Client: My target is an Immunity protein 30 domain-containing protein from Actinomycetes. Where does my 82-residue minibinder sit on it?

Target: MSRQHIRLNRFGFAEYSDMNEIALAVDVDELAEVLGLIVELVFSEDSGLLDSLTDDAQSDFVVPLGMAAKMLEDGKYSTIELVSAACTVRYCAERHLSDFPGDLVQLLTRLPL

Starting binder: SEFFYYRLFLDLVEPEAKVKGNKGFFRGKDGNAYRFKKDNLEVLKELLEEMLESDEVSEEEKEIAKEHLEVVEKAIEEIENQ

Folding the sequences together gives this model.
């Protein structure tokens, strides 16, 4: 059990004592691509997924995902900020995974936790 | 910068929200609705207030933050008056 206690900082993003270790272990380009695929899947009109989520899932998961989407669109972020956003999305999704379709779960489990 | 995440929020949503139950529903610039529980709104209020007091935040950014702060405060008040 190598994970530290996970909590959201006052900015709504994940804060870990081992964030630098996670950052050294990830492929930055792959991480951004996976996060982008999640964003595309959830916000695509074709999926209908966004409207199917419970109110709790929309508060817990879609807000941080929307912020991550904006981060990716802007393209101005550090590796630590990317890892933080990805970990936040994964953490916020964890309690809702049983309600999500399998292709979304597969993408989410590729994010660091 | 500690304001990185606030700037993401300010770029994500318009300063316009409706209250339903214990949540504020912000209109996203992408056309989506973003739902904030009261506890999230209170954290956001504190963070926007910090932006307004910071020398690291431009006056243009402070004007945008003020618009959102007014909406957040109104939403909190509306929820509390239920």

Consultant: It covers a helical surface, including target F43, V63, G66, M67 and M71, and a loop around target F11. The structures and the effects on binding all come from computation, not measurement.

Client: Assume F to M at position 9 were introduced in the binder's first helix, where F9 only grazes target M67. Is binding predicted to drop?

Consultant: No, it's predicted to rise, and the edit is kept. Binder M9 rests against target M67, perhaps because a flexible chain fits there more easily than a rigid ring.

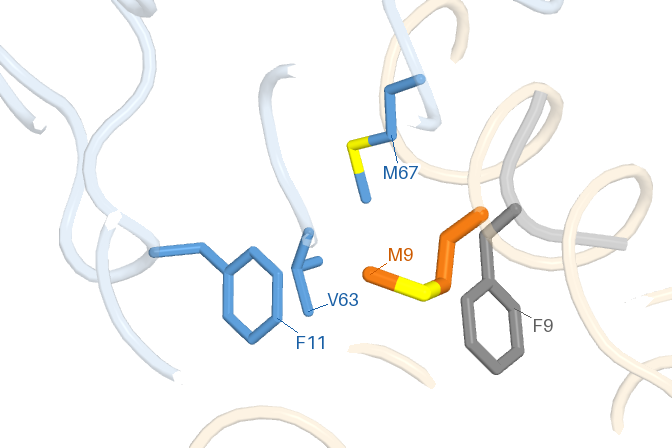
F to M at position 9 near target F11, V63 and M67, with the old side chain gray, the new one orange and target residues blue. In every panel, a dashed line is a polar contact in that particular model; the description keeps to bonds found in a majority of the models.

Client: In the same helix, Y5 touches target F13 and hydrogen-bonds to target S84. What consequence does Y to E at position 5 have?

Consultant: Predicted binding is about unchanged, so Y5 stays. The glutamate loses the hydrogen bond but lies against target G12 and F13, while binder F36 reaches target F11. These gains may offset the loss.

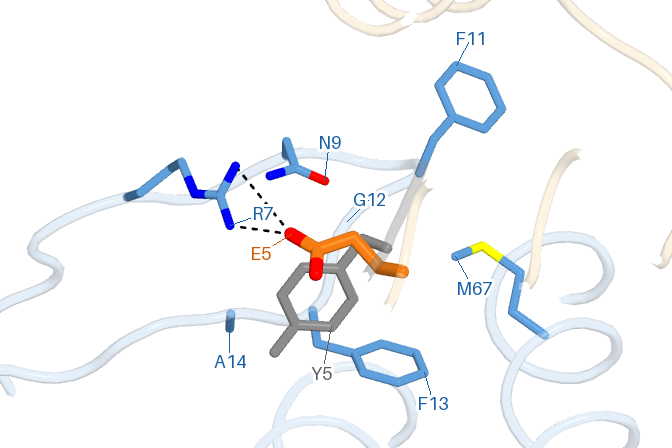
Y to E at position 5, near target F11, G12 and F13.

Client: Take Y to R at position 5, L to F at position 8 and M to W at position 9. Binder Y5 meets target F13 and S84, binder L8 target M67, K70 and M71, and binder M9 target M67. Does this mutant bind more tightly than the best design so far?

Consultant: No, far less tightly in the prediction, with no reliable placement on the target. Two bulkier rings may crowd the helix face, but no single edit can be blamed.

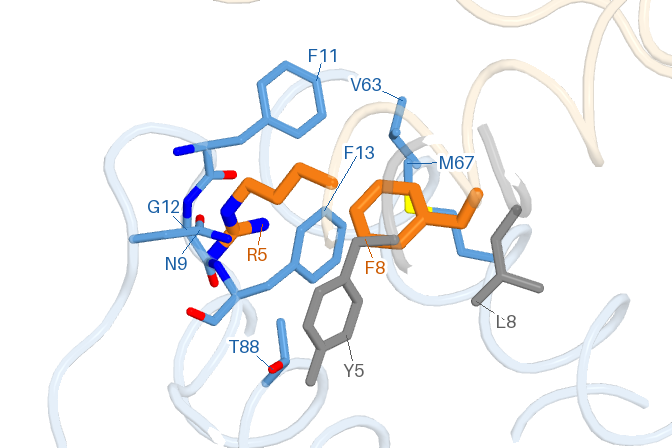
L to F at position 8 and Y to R at position 5, overlaid on the earlier pose near target F11, F13 and M67.

Client: Y34, on the binder's third strand, lies against target F43, V62, V63 and G66. With Y to R at position 34, is binding predicted to drop?

Consultant: Yes, sharply, and the bound arrangement becomes uncertain. Arginine probably suits this nonpolar patch poorly, since burying a charge is costly.

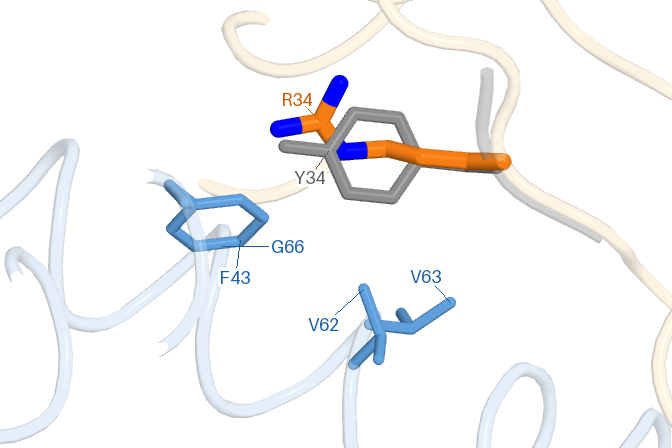
Y to R at position 34, overlaid on the earlier pose near target F43, V62, V63 and G66.

Client: What follows from Y to K at position 34, L to E at position 47 and H to F at position 68? Binder Y34 covers that patch, L47 in the second helix touches target F11, and H68 in the third has no lasting target contact.

Consultant: Predicted binding becomes much weaker, with no dependable pose. Placing charges against two hydrophobic spots is a plausible cause, though the edits aren't separated.

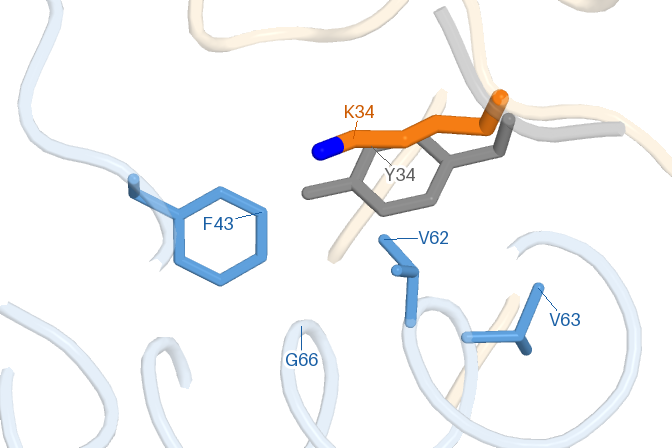
Y to K at position 34, overlaid on the earlier pose near target F43, V62, V63 and G66.

Client: Consider S to I at position 1, M to L at position 9 and K to H at position 37. The binder's terminal S1 has no regular partner, its M9 touches target M67, and its third-strand K37 touches target S59. Is binding tighter?

Consultant: No, it's expected to be far weaker, and no trustworthy complex emerges. Losing lysine's charge or methionine's reach could matter, but the cause is unresolved.

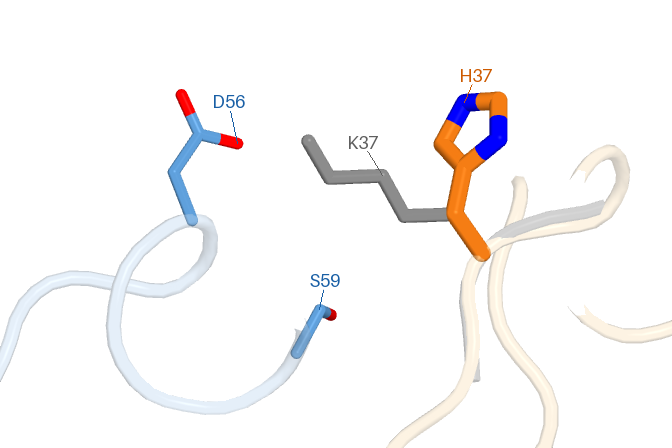
K to H at position 37, overlaid on the earlier pose near target D56 and S59.

Client: Suppose Y to F at position 34, removing just the hydroxyl from the ring over target F43, V62, V63 and G66. Is binding predicted to fall?

Consultant: Yes, steeply, and the binder can't be placed with confidence. An aromatic ring alone is apparently insufficient. Binder Y34 shows no hydrogen bond to the target, so the contacts don't explain the hydroxyl's importance.

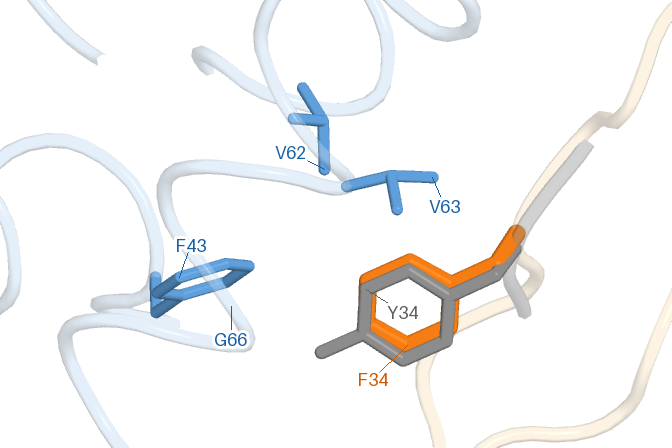
Y to F at position 34, near target F43, V62, V63 and G66.

Client: What happens with Y to E at position 5, F to V at position 36 and N to K at position 40? Binder Y5 meets target F13 and S84, F36 on the third strand presses on target V63, and N40 in the second helix brushes target S59.

Consultant: Computed binding becomes much weaker, leaving the pose in doubt. The position 5 edit is about neutral alone, which points to the other two or the combination. Valine may be too short to cover target V63.

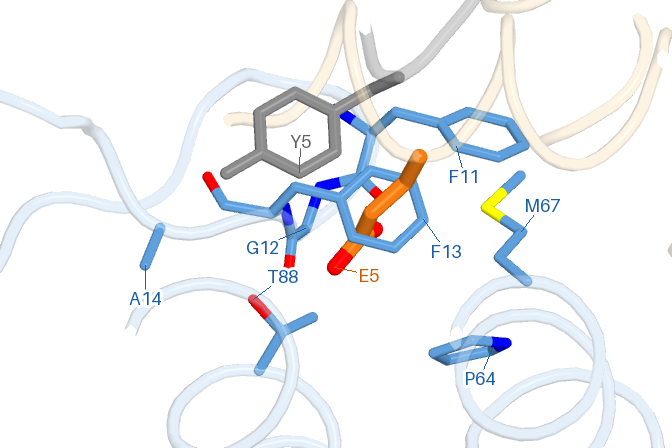
Y to E at position 5 in this mutant, overlaid on the earlier pose near target F11, G12 and F13.

Client: In the best design so far, Y6 in the first helix has no steady hold on the target. Does the mutant with Y to L at position 6 bind more tightly?

Consultant: Yes, it's predicted to, and L6 is carried forward with M9. Binder L6 and Y5 now both touch target F11, and binder K23 reaches target S59, although binder L8 loses target M67. Leucine seems to fit better beside the target's loop.

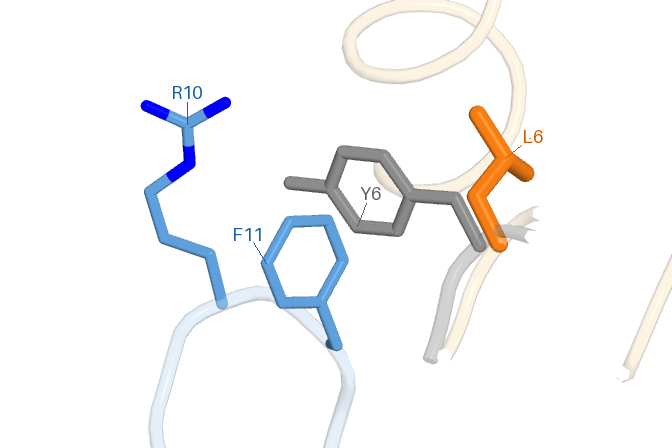
Y to L at position 6, near target R10 and F11.

Client: Assume F to Y at position 36, where the ring rests on target V63. Is binding predicted to drop?

Consultant: Yes, it's predicted to drop, so F36 stays. The tyrosine still meets target V63, but binder K23 loses target S59. A polar hydroxyl may be unwelcome in this nonpolar spot.

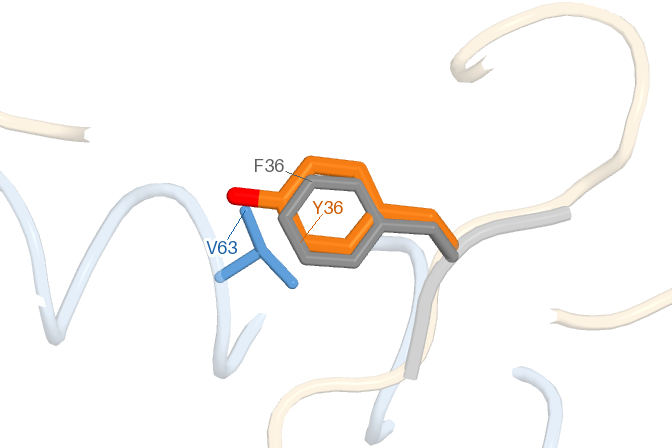
F to Y at position 36, beside target V63.

Client: L12, in the binder's first helix, sits against target G66 and M67. What does L to F at position 12 do?

Consultant: Modelled binding becomes far weaker, without a credible pose. Glycine has no side chain, so the leucine probably lies close to the target's backbone, leaving little room for a ring.

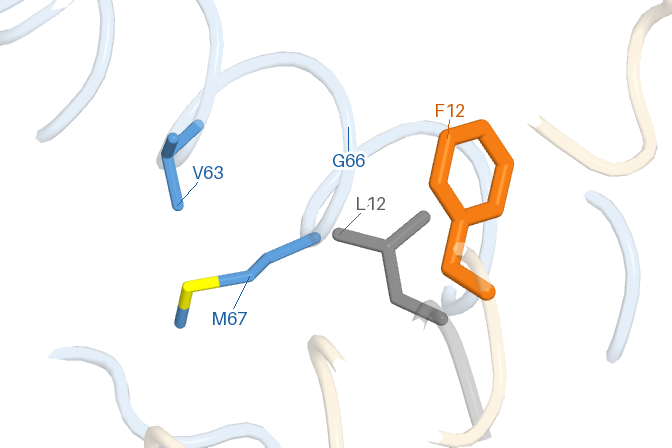
L to F at position 12, near target V63, G66 and M67.

Client: Binder L8 currently touches target K70 and M71. Does L to W at position 8 give tighter binding?

Consultant: No, predicted binding is much weaker, and the placement is unreliable. Tryptophan may be too bulky to fit between the binder's helix and the target's.

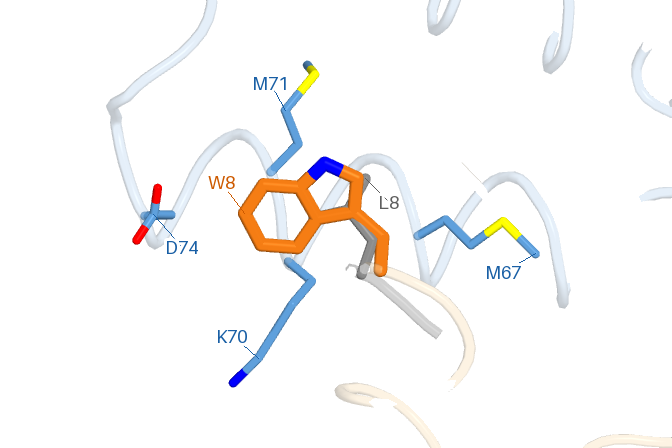
L to W at position 8, near target M67, K70, M71 and D74.

Client: Assume L to N at position 8, L to M at position 12 and F to V at position 36. The old residues touch target K70 and M71, G66 and M67, and V63, respectively. Is a drop predicted?

Consultant: Yes, a large one, with no clear bound arrangement. Three hydrophobic contacts change together, so the blame can't be divided. Polar asparagine and the smaller valine are plausible contributors.

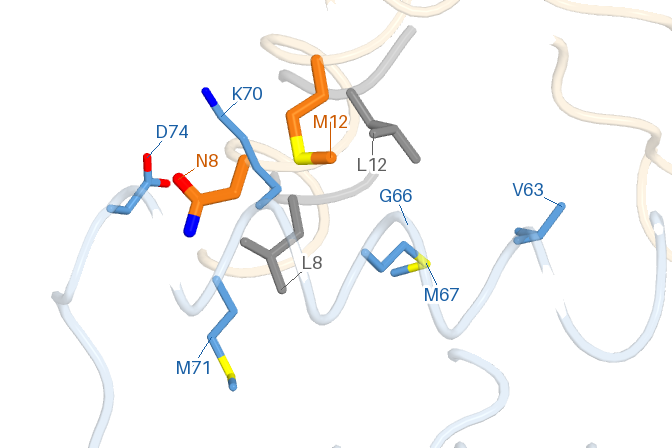
L to N at position 8 and L to M at position 12, overlaid on the earlier pose near target G66, M67, K70 and M71.

Client: What comes of S to T at position 1, L to Y at position 8 and E to I at position 50? Binder S1 skims target E81, binder L8 meets target K70 and M71, and E50 in the second helix forms a salt bridge with target R10.

Consultant: Predicted binding becomes far weaker. Binder Y8 keeps both partners and hydrogen-bonds to target D74, and binder R35 and N40 gain hydrogen bonds to target Q58 and S59. However, binder T1 has no stable contact, I50 only grazes target R10, Y5 loses target F11, and L12 shifts from target M67 to K70. The lost salt bridge and disturbed packing may outweigh the new bonds.

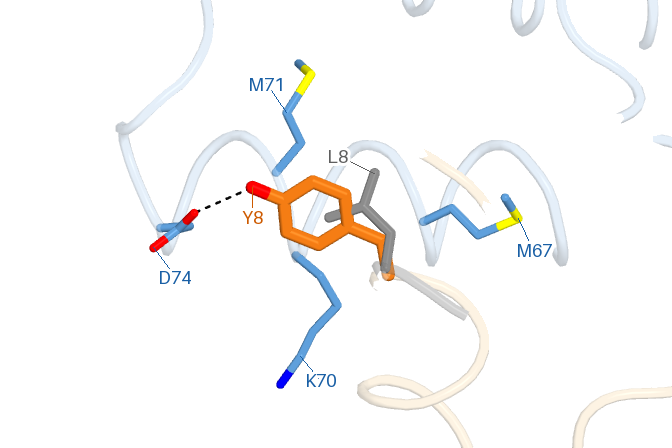
L to Y at position 8, near target M67, K70, M71 and D74.

Client: D11, in the binder's first helix, touches target K70 but sits near the like charge of target D74. Does D to L at position 11 tighten binding?

Consultant: No, it's computed to be far weaker, and the pose is uncertain. Aspartate's attraction to target K70 may matter more than its repulsion from D74.

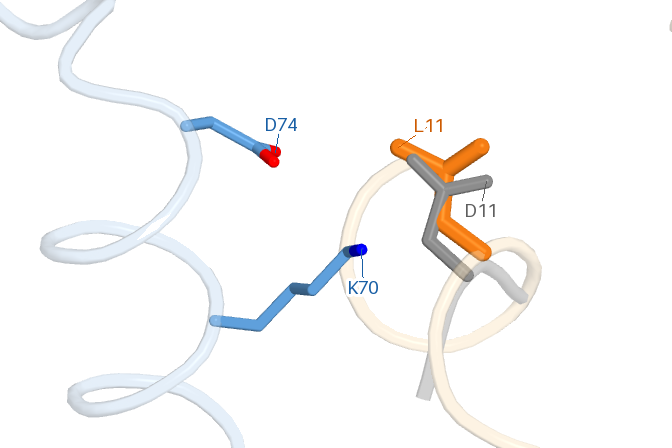
D to L at position 11, overlaid on the earlier pose near target K70 and D74.

Client: Assume Y to E at position 5, N to K at position 40 and L to I at position 44. Binder Y5 contacts target F11, F13 and S84, while N40 and L44 in the second helix have no persistent target contact. Is binding predicted to drop?

Consultant: No, it's predicted to rise greatly, and all three edits are kept. Binder E5 hydrogen-bonds to target N9 while touching F11 and F13. Binder K40 hydrogen-bonds to the backbone of target F11, and binder I44 nestles against that residue. Target M67 regains binder L8 and loses binder M9.

A fuller grip on the loop likely explains the gain, but no edit earns sole credit. In the earlier background, E5 alone is about neutral, and E5 with K40 and V36 fares far worse.

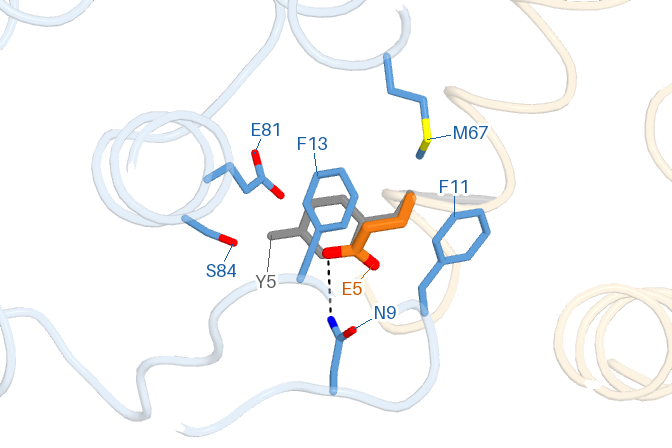
Y to E at position 5 in this mutant, near target N9, F11, F13 and S84.

Client: Binder K37 now touches target S59 and forms a salt bridge with target D60, near the like charge of target R95. What consequence does K to I at position 37 have?

Consultant: Expected binding becomes much weaker, with no convincing pose, so K37 stays. Losing the salt bridge probably costs more than easing the repulsion saves.

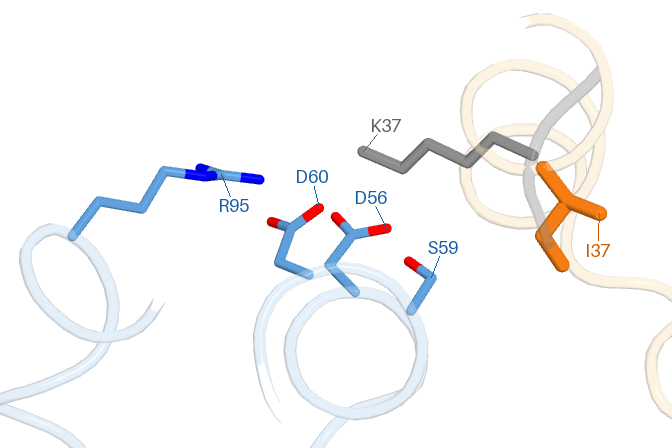
K to I at position 37, overlaid on the earlier pose near target D56, S59, D60 and R95.

Client: Which design comes out best overall?

Consultant: The one combining Y to E at position 5, Y to L at position 6, F to M at position 9, N to K at position 40 and L to I at position 44. Its interface is confidently modelled, and its predicted binding is far stronger than the starting binder's.

Final binder: SEFFELRLMLDLVEPEAKVKGNKGFFRGKDGNAYRFKKDKLEVIKELLEEMLESDEVSEEEKEIAKEHLEVVEKAIEEIENQ

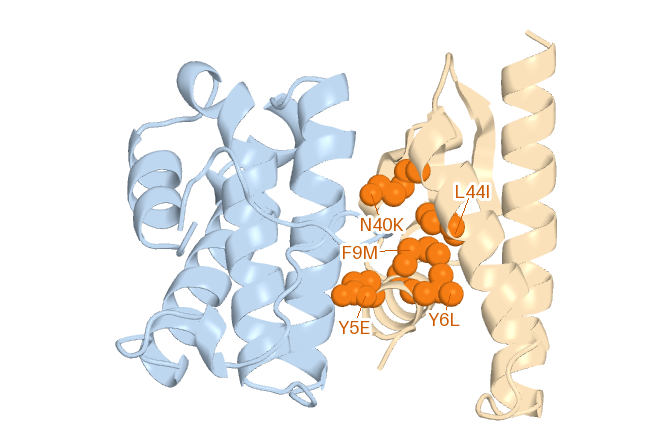
The final complex, with the target pale blue, the binder pale orange and side chains that differ from the start as orange spheres.

Client: So what does this target want from a binder?

Consultant: The predictions favor surrounding target F11 with aliphatic side chains, here binder M9, I44 and L47, with leucine preferred to tyrosine at position 6 and binder E5 and K40 hydrogen-bonding to the loop. Against the target's helices, they favor leucines at binder positions 8 and 12, tyrosine at 34 and phenylalanine at 36. Around that core, they favor complementary charges: binder D11 by target K70, binder K37 with target D60 and, less certainly, binder E50 with target R10.

They disfavor large rings at positions 8 and 12, replacing the tyrosine at 34 even with phenylalanine, adding a hydroxyl at 36, and making position 11 or 37 hydrophobic just because a like charge lies nearby.